The surface this nanobody covers on ribosome-binding factor A, from Alphaproteobacteria, is largely helical, with an exposed tyrosine among acidic and basic side chains. All structures and binding effects here are computed, so however plausible, they remain unmeasured predictions.

The target: MKRQNNNSNRAQRVASKVQTLVAEILRDDFGDDKIISGVSLVGAVAHGGLQFVRLFYYSRNTDIDAVQRRLDDITRTVRYELAARMNQKYVPDIRFEYDDTLDRAERIDALLDNLGE

The starting nanobody: EVQLVESGGGLVQPGGSLRLSCAASGFIFEDSFLSWVRQAPGKGLEWIGRILLRGGTDYNPSLKSLVTISRDNSKNTLYLQMNSLRAEDTATYYCARPDTTFTPGDGAYDIWGQGTTVTVSS

Modelled complex:
Amino acid sequence: MKRQNNNSNRAQRVASKVQTLVAEILRDDFGDDKIISGVSLVGAVAHGGLQFVRLFYYSRNTDIDAVQRRLDDITRTVRYELAARMNQKYVPDIRFEYDDTLDRAERIDALLDNLGE
Amino acid sequence: EVQLVESGGGLVQPGGSLRLSCAASGFIFEDSFLSWVRQAPGKGLEWIGRILLRGGTDYNPSLKSLVTISRDNSKNTLYLQMNSLRAEDTATYYCARPDTTFTPGDGAYDIWGQGTTVTVSS
């Protein structure tokens, strides 16, 4: 019951900490940015032995290409501040990725409704 | 061209106050972290503090009670307010932009101003 892949638990704790800190950074430093203020982090996964963290986001702004470009533009600045807040010499690289899970579920529901006509 | 230009230095009596300014040009000021650093005559660089994009600050703990860093993004200007100045605060004061290809622990800056000199003497 209890247990336990310790590496999986550590990776999950690191990803969760990174997600929390990056959400704070986006709020603290980009809270009045018209694109970034609409972004919500919805999940995180650590990869490569904790060398990088994928950060999944949802966005009120539906021009996802523009949202992704702005996130890519600020990624270096966000990681710089992440390193400051983690107070560590080596911090994971970060990558923002749009999570279209809700959009996919709505498309599947719409498709199923059409088939049941 | 990318520039940082400090001003407001000068002679001040012990116990006095002084506000330094740093005018920025040639880069997106509101997307940049900025720092103040000083160098006393014959000494190494001493980090004073930094400011985040919306005005949050981190200070050198030994200087925290004496200094306040602020920014005005509409004027592309960074400020350093210093109070209760002492002779040991005599230094050249620089503003600098961290090089974000590194981490803060590396202490790397890609833009420096020329500095403004503060002399604290009776």

Numbering runs sequentially along each chain, not by an antibody scheme. Each mutant is compared with the template, the best design so far, and its replacements carry forward only if it becomes the new template.

## Aspartate at 53

In the binder's CDR2, L53 rests against target D29 and F30, and its backbone hydrogen-bonds to D29. What does L53D do? Predicted affinity is lower. No reliable pose emerges, but a carboxylate would probably be repelled by D29 and suit the F30 ring poorly.

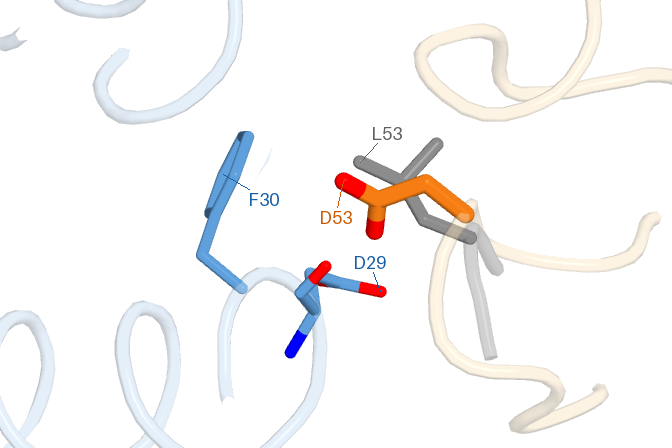
L53D overlaid on the template's pose, with the old side chain gray, the new one orange, and target D29 and F30 blue. In every panel, a dashed line is a polar contact in that particular model; only those that persist from model to model count as bonds in the text.

## Two charged positions

Binder D31 forms a salt bridge with target R70, while binder R54 lies against target D28 and D29. How does D31Q+R54H fare? It is a poorer predicted binder, with no dependable pose. Lost charge complementarity at either position could be responsible.

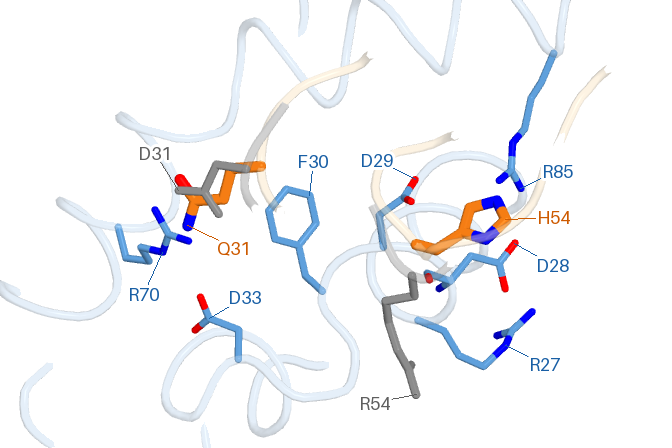
D31Q+R54H overlaid on the template's pose, near target D28, D29 and R70.

## Serine and phenylalanine in CDR3

Binder T101 touches target R76, and G105 has no steady partner. What should we expect from T101S+G105F? Predicted affinity is higher, and this mutant becomes the template. S101 only grazes R76, while F105 lies along the target's N87, Q88 and K89 loop. That added contact is the likelier cause, though neither replacement is tested alone.

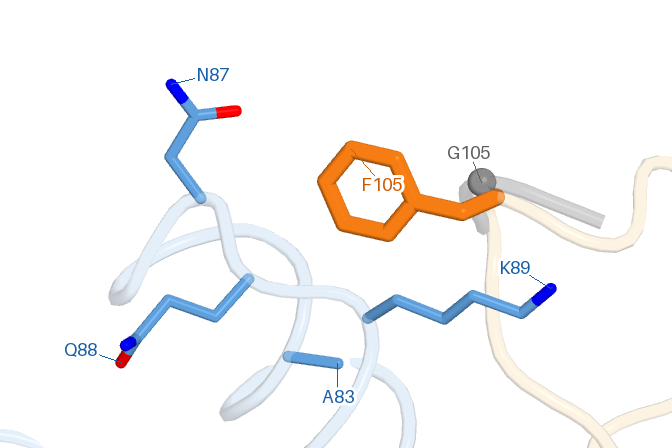
G105F beside target N87, Q88 and K89.

## Asparagine at 98

Binder P98 sits against target Y80. How about P98N? This replacement is expected to hurt badly. The mutant cannot be placed reliably; proline may supply both a nonpolar face for the tyrosine and a backbone constraint that shapes CDR3.

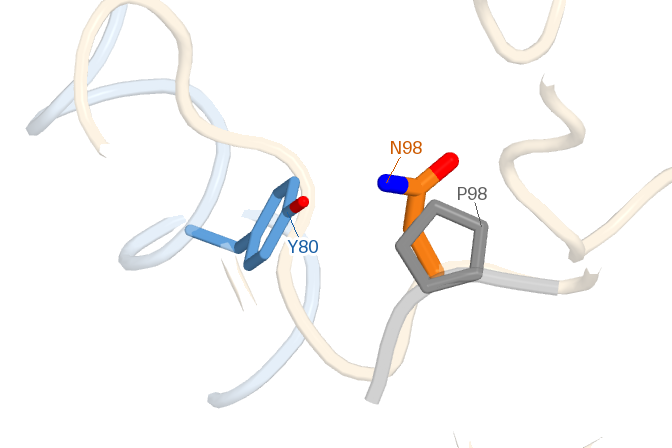
P98N overlaid on the template's pose, beside target Y80.

## Phenylalanine at 104

Binder P104 contacts target Y80 and A84. What follows from P104F? Predicted affinity is far lower, and no convincing pose results. The larger ring may not fit against the helix, or the loop may need proline's rigidity.

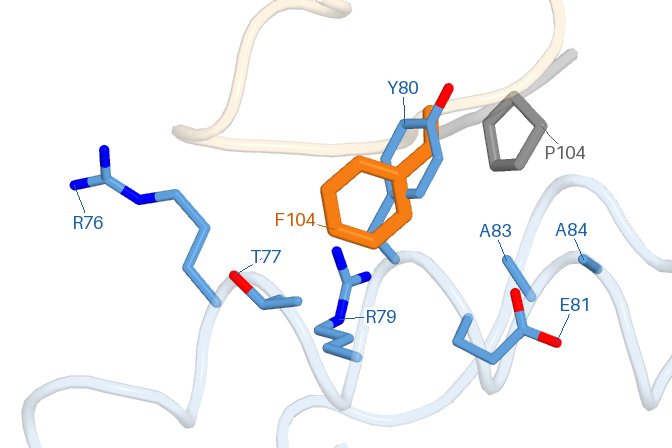
P104F overlaid on the template's pose, near target Y80 and A84.

## Leucine at 100

Binder T100 meets target R76 and Y80. Does T100L change matters? It is expected to help, and it joins the template. Leucine keeps both partners and also reaches target T77. Its longer, nonpolar side chain plausibly fills the space beside the tyrosine more completely.

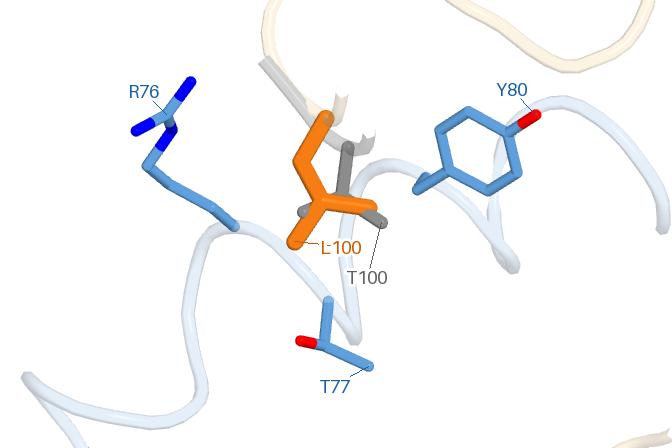
T100L with target R76, T77 and Y80.

## A pair of isoleucines

Binder L52 only brushes target D29 and E81, while binder D106 now forms a salt bridge with target K89. Where does L52I+D106I land? Far below the template in predicted affinity, without a trustworthy pose. Losing the salt bridge is one candidate cause, and isoleucine's branching in CDR2 is another.

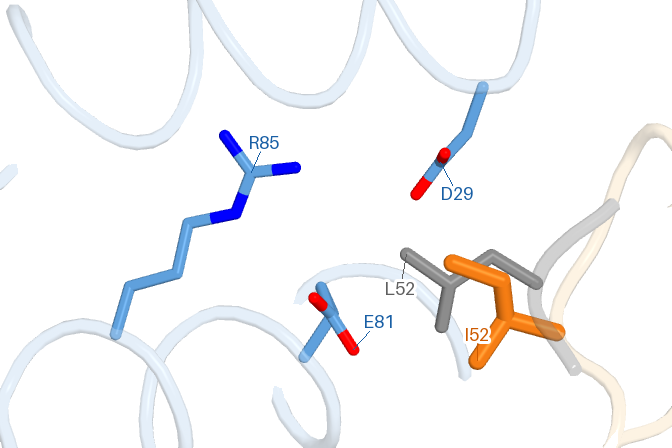
L52I near target D29, E81 and R85.

## Positions 98 and 103

Binder P98 and T103 touch target Y80 and A83, respectively. What happens with P98I+T103S? The mutant is a much poorer predicted binder, and its placement is uncertain. Given P98N, suspicion falls on the missing proline, but this pair cannot settle the matter.

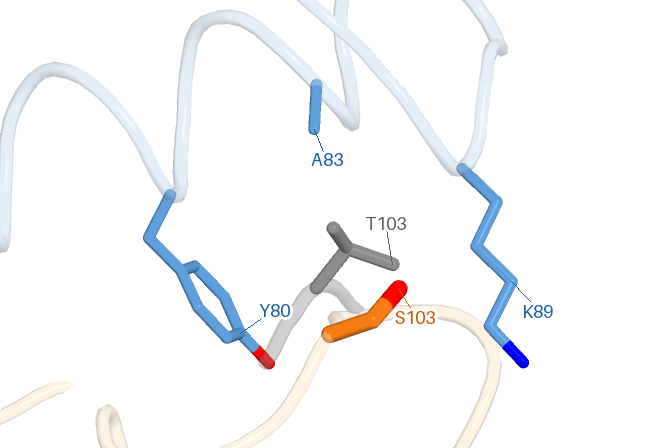
T103S near target Y80, A83 and K89.

## Tyrosine at 54

In the current template, binder R54 hydrogen-bonds to the target's R27 backbone, touches D29 and G31, and forms a salt bridge with D32. What would R54Y do? It is expected to hurt greatly. Tyrosine contacts target D29, F30 and D32 but makes neither polar bond. Binder L53 also loses its hydrogen bond, and P104 its contact with target A84. This acidic patch seems to favor a positive charge.

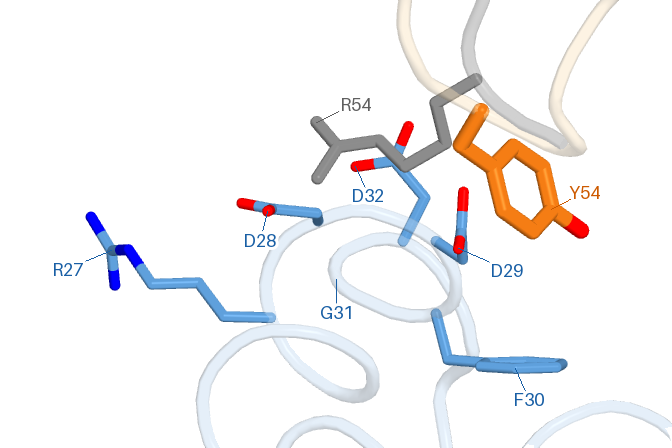
R54Y among target R27, D29, F30 and D32.

## Serine at 99

Binder D99 hardly reaches target Y80. How does D99S compare? Its predicted affinity is much lower, with no settled pose. The contacts do not explain this; aspartate may help hold CDR3 in shape.

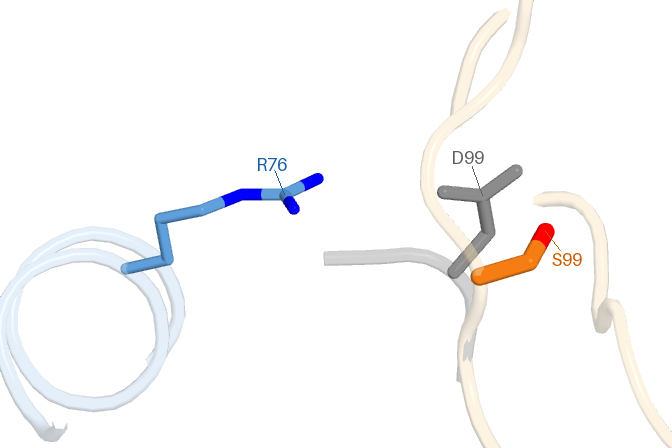
D99S overlaid on the template's pose, near target R76.

## Isoleucine at 98

Return to binder P98, against target Y80. What does P98I do alone? It gives a far poorer predicted binder that cannot be placed reliably. This could account for the P98I+T103S result, and it suggests that nonpolar character alone cannot stand in for proline.

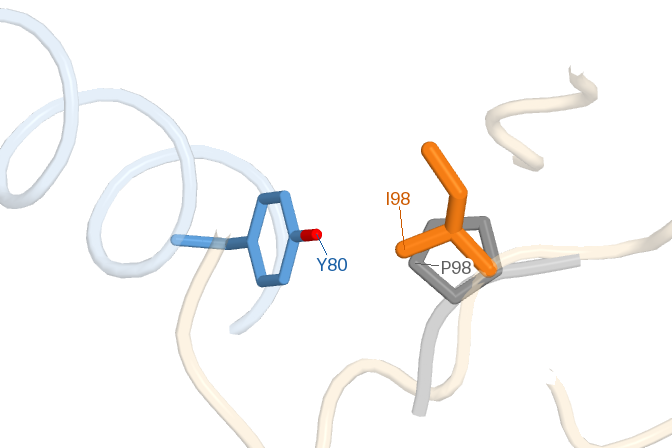
P98I beside target Y80.

## Neighbors at 104 and 105

Binder P104 lies on target Y80 and A84, and binder F105 on target N87 and Q88. What comes of P104M+F105W? Predicted affinity is far lower. M104 keeps proline's partners, while W105 hydrogen-bonds to the target's A83 backbone and touches A84, N87, Q88 and K89. Binder R54 loses target G31. These contacts hardly explain the drop, though a loop loosened by losing proline would also fit P104F.

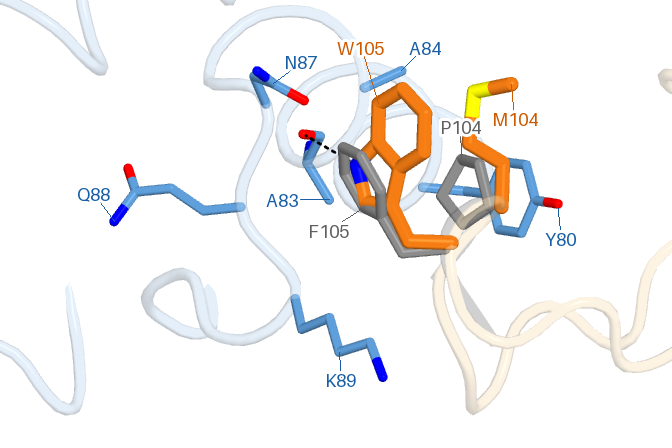
P104M+F105W with target Y80, A83, A84, N87, Q88 and K89.

## Positions 33 and 103

Binder F33 spans target T77, Y80 and E81, and binder T103 meets target A83. Which way does F33L+T103N go? The pair is expected to hurt. Both positions keep their partners, and N103 adds a hydrogen bond to target R79, but binder L53 and R54 lose target D29 and G31, respectively. Either replacement might shift the binder enough to loosen CDR2.

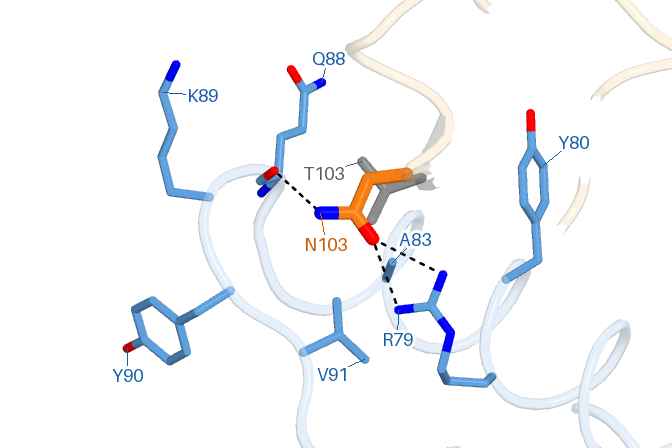
T103N near target R79, Y80 and A83.

## Positions 98 and 101

With binder P98 on target Y80 and binder S101 skimming target R76, what is the effect of P98M+S101W? This is a much poorer predicted binder, lacking a credible pose. That fits the other replacements of P98, although tryptophan's bulk may contribute.

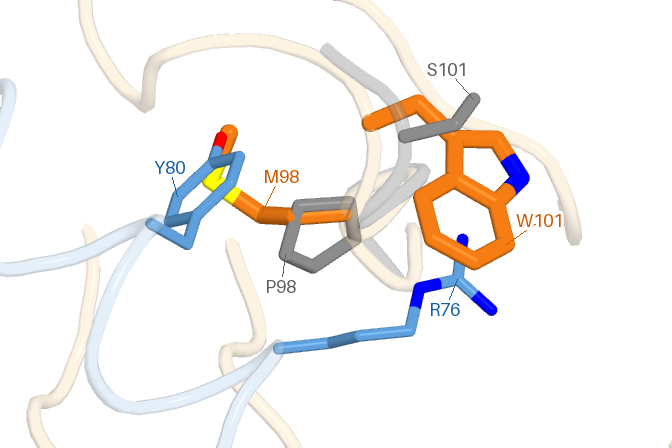
P98M+S101W overlaid on the template's pose, near target R76 and Y80.

## Glycine at 99

Binder D99 makes only glancing contact with target Y80. What if D99G removes its side chain? Predicted affinity is much lower, and the pose is unresolved. As with serine, the contacts offer no explanation, so a structural role for aspartate remains an inference.

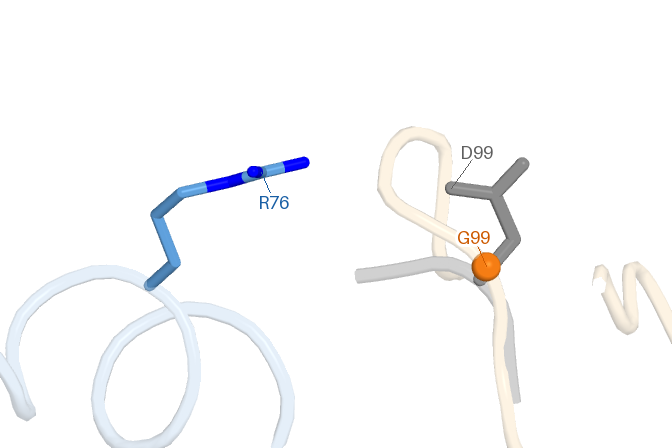
D99G overlaid on the template's pose, near target R76.

## A pair of serines

Binder E30 has no steady partner, and T103 rests on target A83. How does E30S+T103S turn out? It is a better predicted binder and becomes the template. S30 still lacks a partner, while S103 touches target K89. Binder P104 gains target A83, and binder R54 moves its hydrogen bond from the target's R27 backbone to that of D28. A subtle reseating may explain the gain, but neither serine can be credited alone.

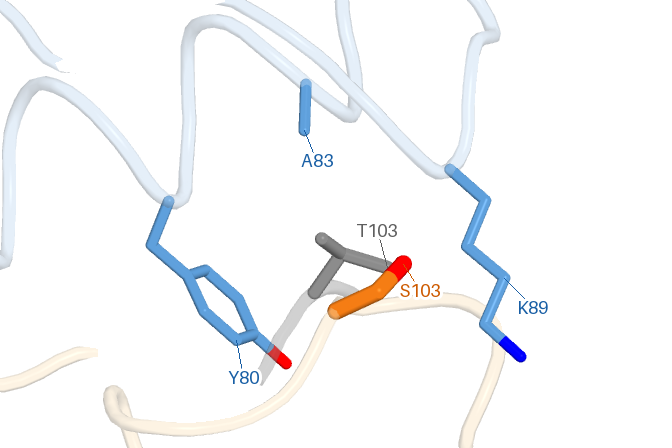
T103S with target Y80, A83 and K89.

## The leucines at 53 and 100

Binder L53 engages target D29 and F30, and binder L100 covers target R76, T77 and Y80. What about L53K+L100W? Together they are expected to hurt severely, and no reliable pose appears. Lysine may suit F30 poorly, or tryptophan may crowd the helix.

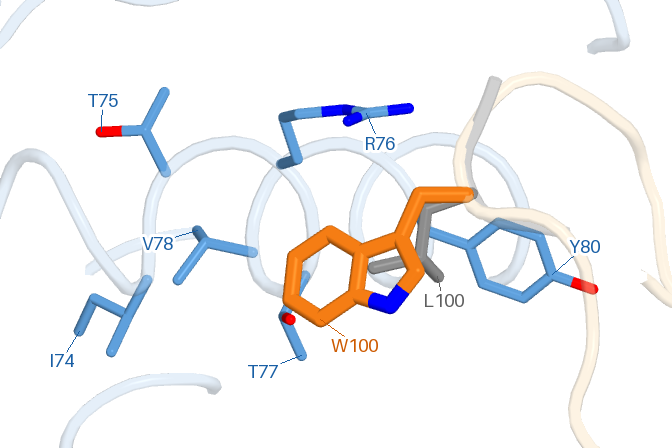
L100W overlaid on the template's pose, near target R76, T77 and Y80.

## Lysine at 33

Binder F33 lies across target T77, Y80 and E81. How is F33K received? Predicted affinity is far lower, with no clear placement. Although lysine could in principle pair with E81, this site appears to prefer a broad nonpolar face.

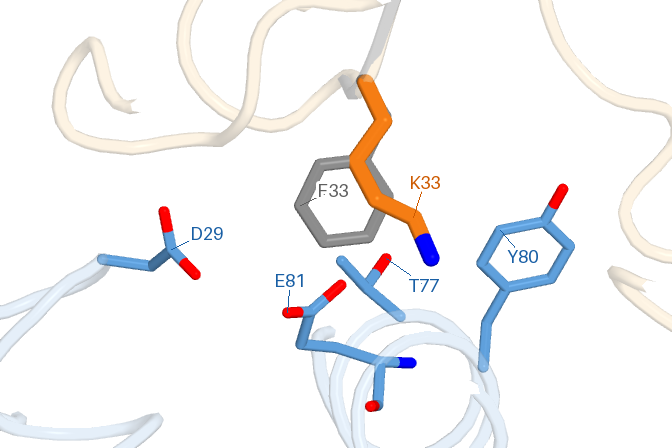
F33K overlaid on the template's pose, near target T77, Y80 and E81.

## Positions 50 and 100

Binder R50 forms a salt bridge with target E81, and binder L100 contacts target R76, T77 and Y80. What does R50K+L100E yield? A much poorer predicted binder, whose pose is uncertain. Lysine may not reproduce arginine's geometry, and burying glutamate beside Y80 may be costly; the pair does not distinguish these causes.

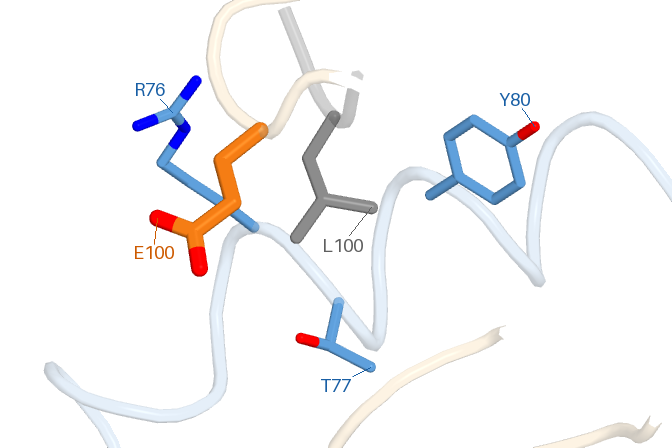
L100E overlaid on the template's pose, near target R76, T77 and Y80.

## What the target wants

The best design carries E30S+T100L+T101S+T103S+G105F. It is a far better predicted binder than the start, with an interface modelled at moderate confidence.

Its sequence: EVQLVESGGGLVQPGGSLRLSCAASGFIFSDSFLSWVRQAPGKGLEWIGRILLRGGTDYNPSLKSLVTISRDNSKNTLYLQMNSLRAEDTATYYCARPDLSFSPFDGAYDIWGQGTTVTVSS

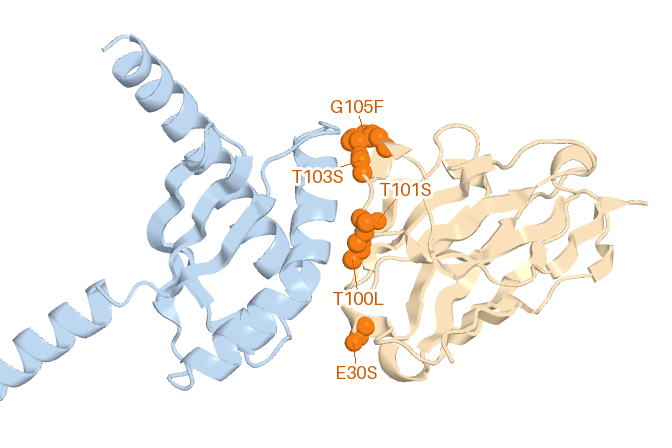
The final complex, with the target pale blue, the binder pale orange, and side chains that differ from the start as orange spheres.

The predictions favor nonpolar cover around target Y80, supplied by the binder's aromatic F33, aliphatic L100, and prolines at 98 and 104. On either side, they favor binder L53 against target F30 and binder F105 along the target's N87 to K89 loop. The preferred model also pairs binder D31, R50, R54 and D106 with target R70, E81, D32 and K89, respectively. Binder serines at 30, 101 and 103 are accommodated, though their individual worth is unknown.

The predictions argue against replacing either of those prolines or D99, putting charge at the nonpolar contacts, or giving up the salt bridges. Larger side chains and extra hydrogen bonds do not by themselves raise predicted affinity.